Sequence variants of a nanobody directed against an EthD family reductase

The target was an EthD family reductase from Actinomycetota, with the sequence: MAKTLLVAFSSATSEAQIPEFTAWYEGTHIPEVRAAIPSISNVTRYQESDPRSGEKINRFVTIYEIDEADVATAAGQLFSGAAGFTQTDSMDRENVPSVLHWVGNTGYVL

The starting nanobody, numbered sequentially rather than by an antibody scheme, was: EVQLVESGGGVVQPGGSLRLSCAASGFTVSDNIMSWVRQAPGKGPEWVSSIFSGGNFIWYADSVKGRFTISRDNSKNTLYLQMNSLRPEDTALYYCAKDPESMGQLGRSSQGTLVTVSS

All structures and changes in binding described here were computational predictions, not experimental observations.

The first variant was M103G+Q105G. In the starting design, the initial reference, Met103 lay against target Phe79, Ala82 and Ala83, while Gln105 touched target Gln87 and hydrogen-bonded to Arg93. With these mutations, the modelled complex appeared less stable. The binder shifted, and although the Gly103 backbone bonded to target Gln87, Pro100 and Glu101 lost some packing. The deleted side chains probably helped to position the binding loop.

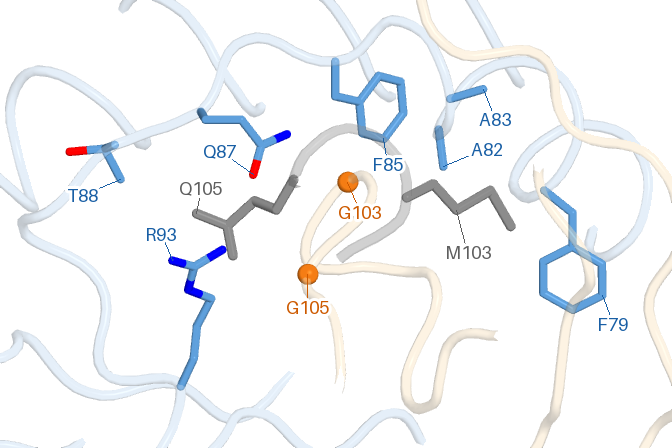
M103G+Q105G near target Phe79, Gln87 and Arg93, with old side chains gray, new ones orange and target residues blue. Throughout, dashed lines are the polar contacts of just the one model drawn; the text goes by what most predictions agree on, which may be fewer bonds.

G104L replaced a glycine that only grazed target Ala82, Ala83 and Gln87. It pushed predicted binding sharply downward, and no reliable bound arrangement emerged. Glycine permits tight turns that other residues strain to adopt, and the loop may have depended on this.

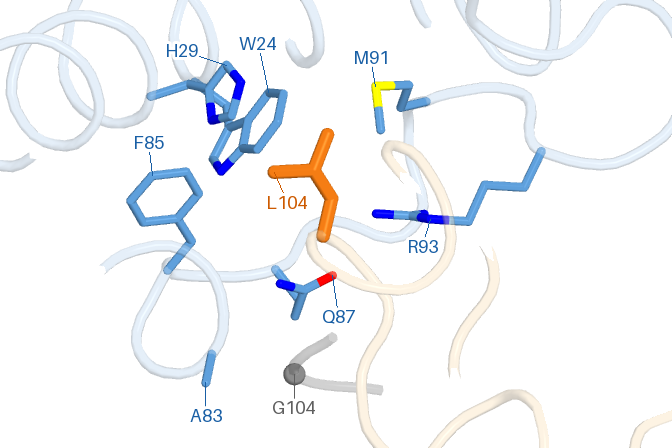
G104L superimposed on the reference pose, near target Trp24, Phe85 and Gln87.

E101K+G104D altered the same glycine along with Glu101, which hydrogen-bonded to target His29 and Ser98 and touched Met91. This binder was predicted to fall far short of the reference and could not be placed with confidence. Losing the glycine may have sufficed, so the charge reversal could not be judged separately.

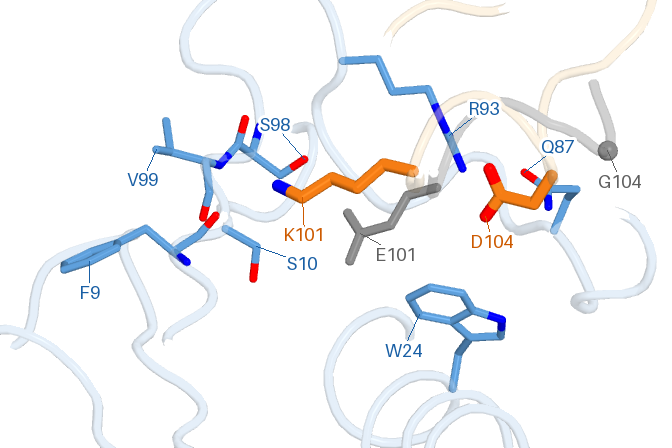
E101K+G104D superimposed on the reference pose, near target Trp24, Arg93 and Ser98.

S50M+W59F+Q105N shortened Gln105 and changed two residues resting on target Phe79. One, Trp59, also covered target Ala72, Ala75 and Gly76 and bonded to the Ala72 backbone. Predicted recognition was far poorer, with no dependable pose. Phenylalanine cannot donate tryptophan's hydrogen bond, although any of the mutations could have been responsible.

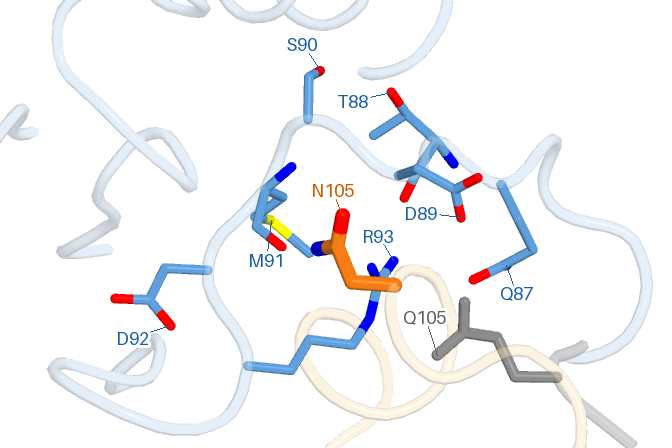
Q105N superimposed on the reference pose, near target Gln87, Asp89 and Arg93.

K98M+M103V+R108N replaced Lys98, which brushed target Pro97, Met103 on the target helix bearing Phe79, and Arg108, which formed a salt bridge with target Asp89. Computed binding was severely impaired. Lost charge pairing and valine's shorter reach were plausible causes, but the structure was too uncertain to tell.

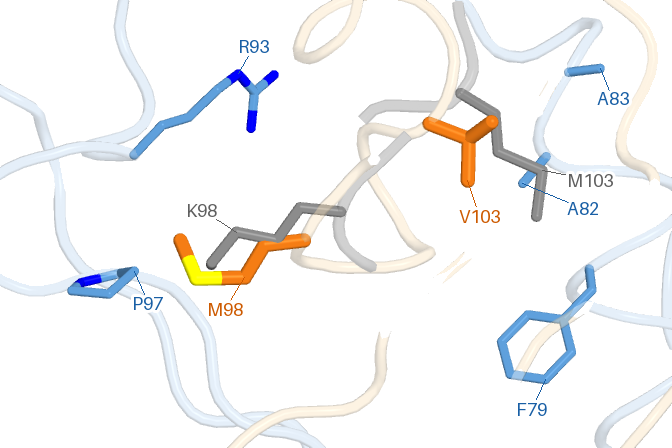
K98M+M103V beside target Phe79, Ala82, Ala83 and Pro97.

E101L+Q105D exchanged the glutamate bonded to target His29 and Ser98 and the glutamine bonded to target Arg93. Carrying this pair, the predicted complex appeared more stable, and the variant became the reference. Leu101 met target Phe85 and Leu100 and bonded through its backbone to target Gln87, while Asp105 formed a salt bridge with target Arg93. Either nonpolar burial or charge pairing could have supplied the gain.

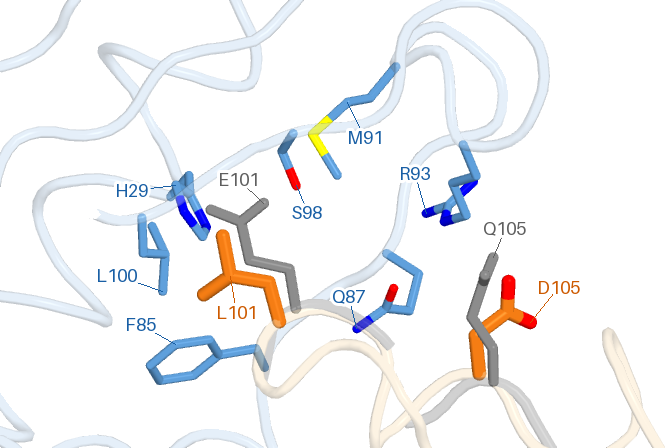
E101L+Q105D among target Phe85, Gln87, Arg93 and Leu100.

G54D+P100Y+L101F changed that new leucine, together with Pro100, which touched target Phe79, and Gly54, which had no lasting contact. The combination moved predicted binding downward. Tyr100 bonded to target His29 amid nonpolar residues, but Phe101 touched only target Met91, and Trp59 parted from target Phe79. These losses may have outweighed the tyrosine's contacts, or Asp54 may have acted indirectly.

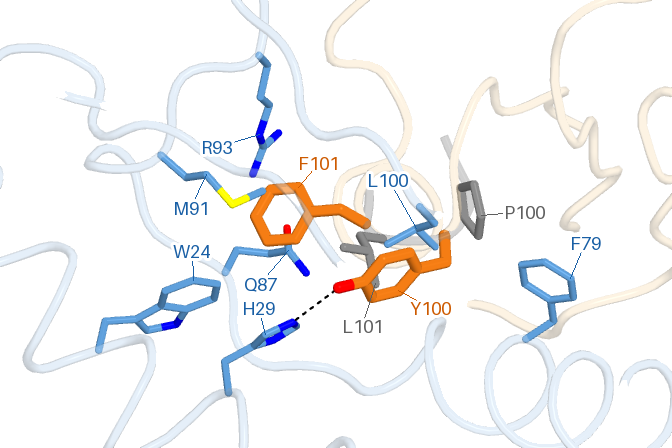
P100Y+L101F near target His29, Phe79, Met91 and Leu100.

V29F+L101F+D105K replaced Val29, which had no steady partner, Leu101 on target Phe85 and Leu100, and Asp105, paired with target Arg93. This binder outperformed the reference in predicted binding and succeeded it. Phe101 kept the leucine's nonpolar partners and added target His29, Val33 and Leu78. Lys105 paired with target Asp89, and binder Val2 gained contact with target Glu94 and Pro97. Fuller packing by the ring may have helped, though it was not isolated, and the target loop apparently offered a partner for either charge at binder position 105.

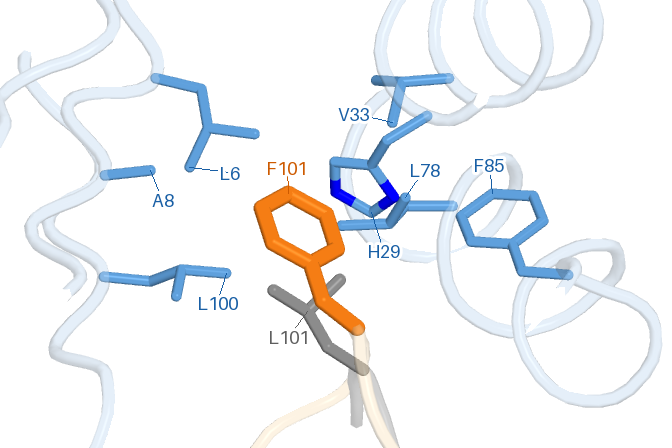
L101F among target His29, Val33, Leu78, Phe85 and Leu100.

P100Y was then made alone, at a proline now lying against target Leu78, Phe79 and Leu100. Predicted recognition was greatly improved, and this variant became the reference. Tyr100 hydrogen-bonded to target His29 and nestled among Val33, Leu78, Ala82, Phe85 and Leu100, while binder Phe101 moved to target Tyr25 and Met91. Tyrosine seemed to suit a nonpolar hollow with a histidine available to its hydroxyl. The same adjacent rings had fared worse with binder Val29, Asp54 and Asp105, suggesting that the surrounding sequence mattered.

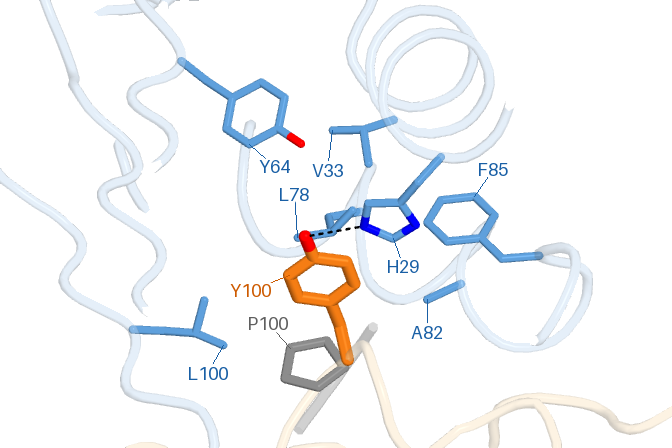
P100Y among target His29, Val33, Leu78, Ala82, Phe85 and Leu100.

F101E removed the ring lying against target Tyr25, His29, Met91 and Ser98. Modelled binding was impaired. Glutamate still touched target Met91 and hydrogen-bonded to Ser98, but no longer packed against Tyr25 or His29. A polar bond apparently did not repay the lost aromatic contact.

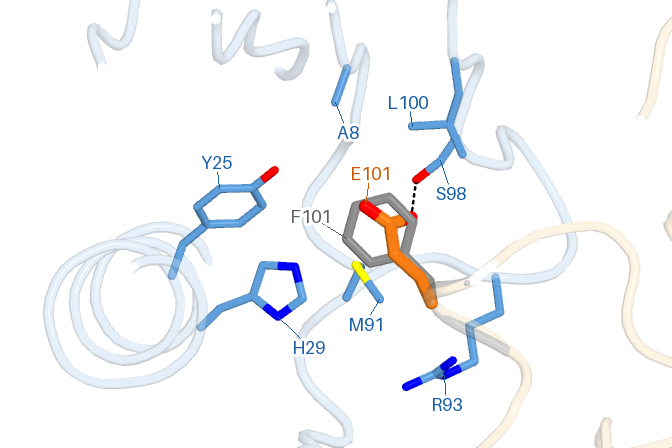
F101E beside target Tyr25, His29, Met91 and Ser98.

S50G+M103V+K105S trimmed Ser50 and Met103, both on target Phe79, and Lys105, the partner of target Asp89. Together these mutations drove predicted binding steeply downward. The salt bridge vanished, and binder positions 50, 59 and 103 all lost target Phe79. New contacts, including binder Ile33 with target Trp102, seemingly could not compensate.

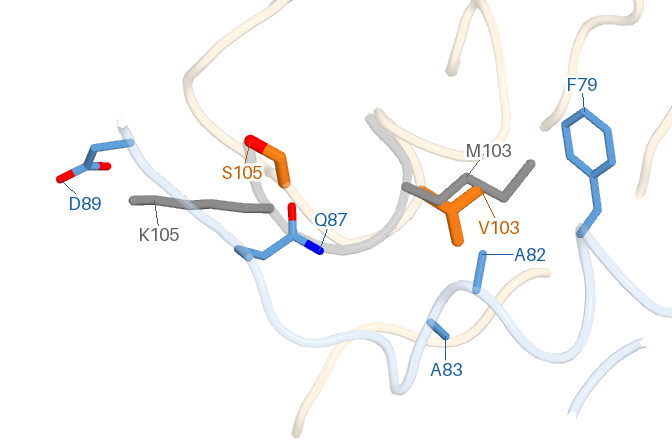
M103V+K105S near target Phe79, Gln87 and Asp89.

I33L substituted an isomer for another residue touching target Phe79. The resulting binder was predicted to underperform the reference. Leucine retained that contact, but binder Phe57 lost target Ala72, and binder Val2 lost its backbone bond to target Glu94. Local contacts did not explain the decline; altered branching may have subtly reseated the binder.

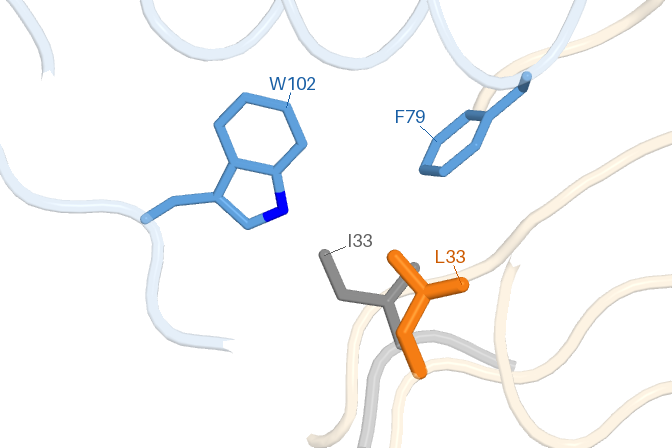
I33L beside target Phe79 and Trp102.

S102V+G104Y enlarged Ser102, which skimmed target Arg93, and the glycine near target Ala82, Ala83 and Gln87. Computed recognition was much poorer, and no credible pose was obtained. This again suggested that the loop needed its glycine, although the valine may have contributed.

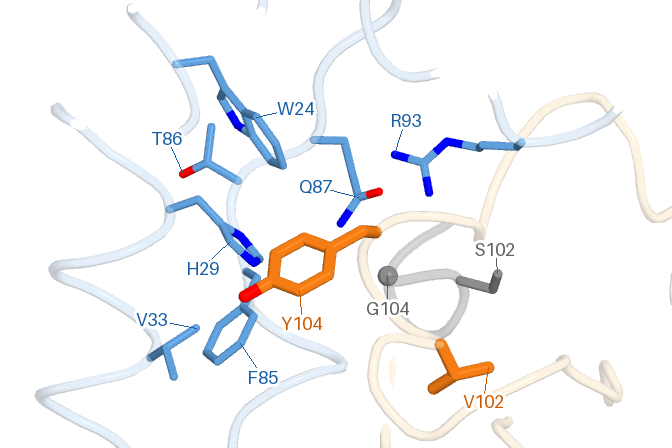
S102V+G104Y superimposed on the reference pose, near target Trp24, Phe85 and Arg93.

F101Y+R108S added a hydroxyl to the ring beside target Tyr25 and replaced Arg108, by now only marginally in contact with target Glu94. Predicted binding was essentially preserved, and the reference was retained. Tyr101 kept the ring's packing and hydrogen-bonded to target Tyr25, while Ser108 bonded to target Glu94. These bonds may merely have replaced bonds to water.

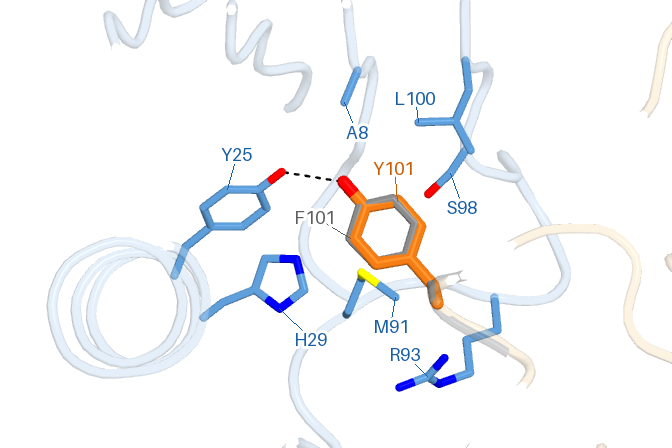
F101Y beside target Tyr25, His29, Met91 and Ser98.

S102T+G104T placed threonines at two positions in faint contact with target Arg93 and Gln87, respectively. With them, the modelled complex appeared far less stable. Both threonines packed against those neighbors, but backbone bonds from Phe101 to target Arg93 and from Val2 to target Glu94 were lost. Branching close to the main chain probably distorted the loop.

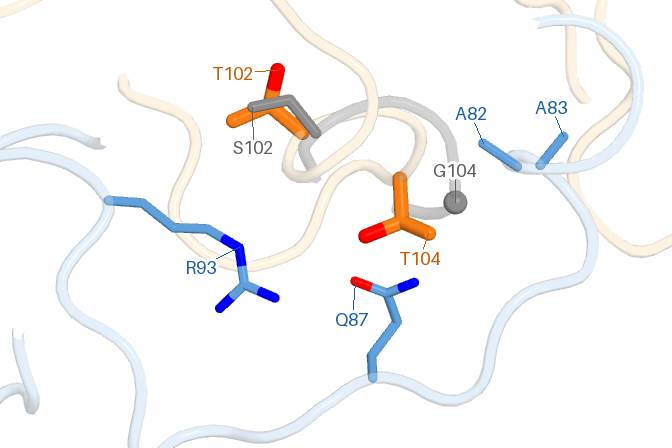
S102T+G104T near target Ala82, Ala83, Gln87 and Arg93.

W59M+G104L changed the lightly contacting glycine and the tryptophan that bonded to target Ala72 and covered Ala75 and Phe79. The pair sent predicted binding far lower. Met59 stayed on the helix without the hydrogen bond, and Leu104 reached target Trp24, Phe85 and Met91, while binder Val2 lost its bond to target Glu94. Even a well-packed leucine apparently could not offset the accompanying losses.

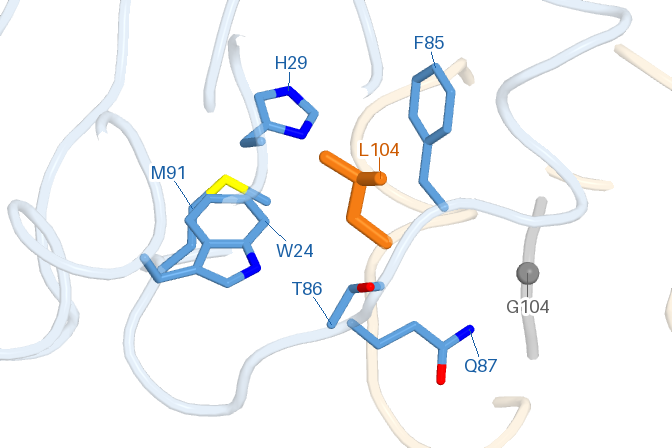
G104L near target Trp24, Phe85 and Met91, with the reference binder superimposed on the variant's pose.

D99T+F101M replaced Asp99, which hydrogen-bonded to target Ser98 and touched Leu100, and the ring against target Tyr25, His29 and Met91. This binder was expected to bind far more weakly than the reference. With no trustworthy pose, the loss of the aspartate's bond and of aromatic packing remained only possible explanations.

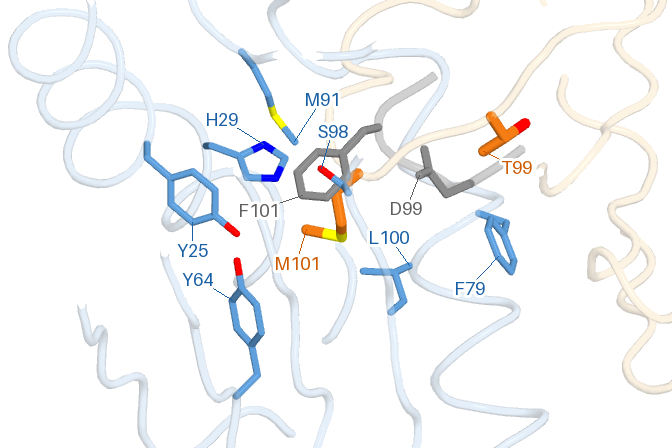
D99T+F101M near target Tyr25, His29, Ser98 and Leu100.

The best design overall carried V29F+P100Y+E101F+Q105K. Its interface was modelled with confidence, and it was predicted to bind far better than the starting nanobody. Its sequence was: EVQLVESGGGVVQPGGSLRLSCAASGFTFSDNIMSWVRQAPGKGPEWVSSIFSGGNFIWYADSVKGRFTISRDNSKNTLYLQMNSLRPEDTALYYCAKDYFSMGKLGRSSQGTLVTVSS

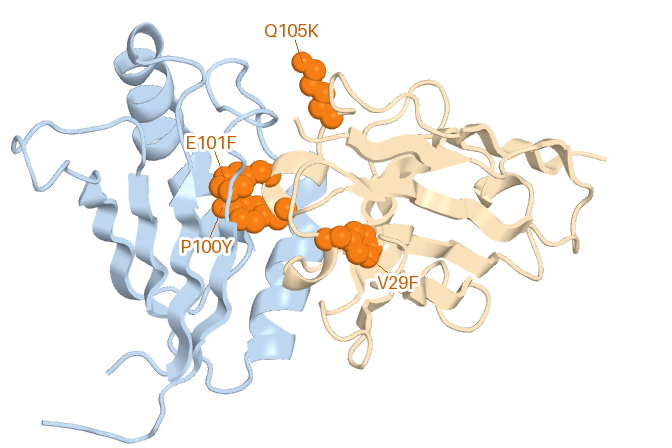
The final complex, with the target pale blue, the binder pale orange and the V29F+P100Y+E101F+Q105K side chains as orange spheres.

Taken together, the predictions favored adjacent aromatic residues in the binder: tyrosine at position 100, filling the hollow beside target His29, and phenylalanine, or probably tyrosine, at 101, against target Tyr25 and Met91. They favored keeping binder Ile33, Trp47, Ser50, Trp59 and Met103 around target Phe79, Asp99 bonded to target Ser98, and a charge at 105, with lysine reaching target Asp89, although of these only Ile33 was varied alone. They disfavored shortening Met103 and, most consistently, replacing Gly104: every variant lacking that glycine was predicted to bind far worse, even when its replacement made new contacts.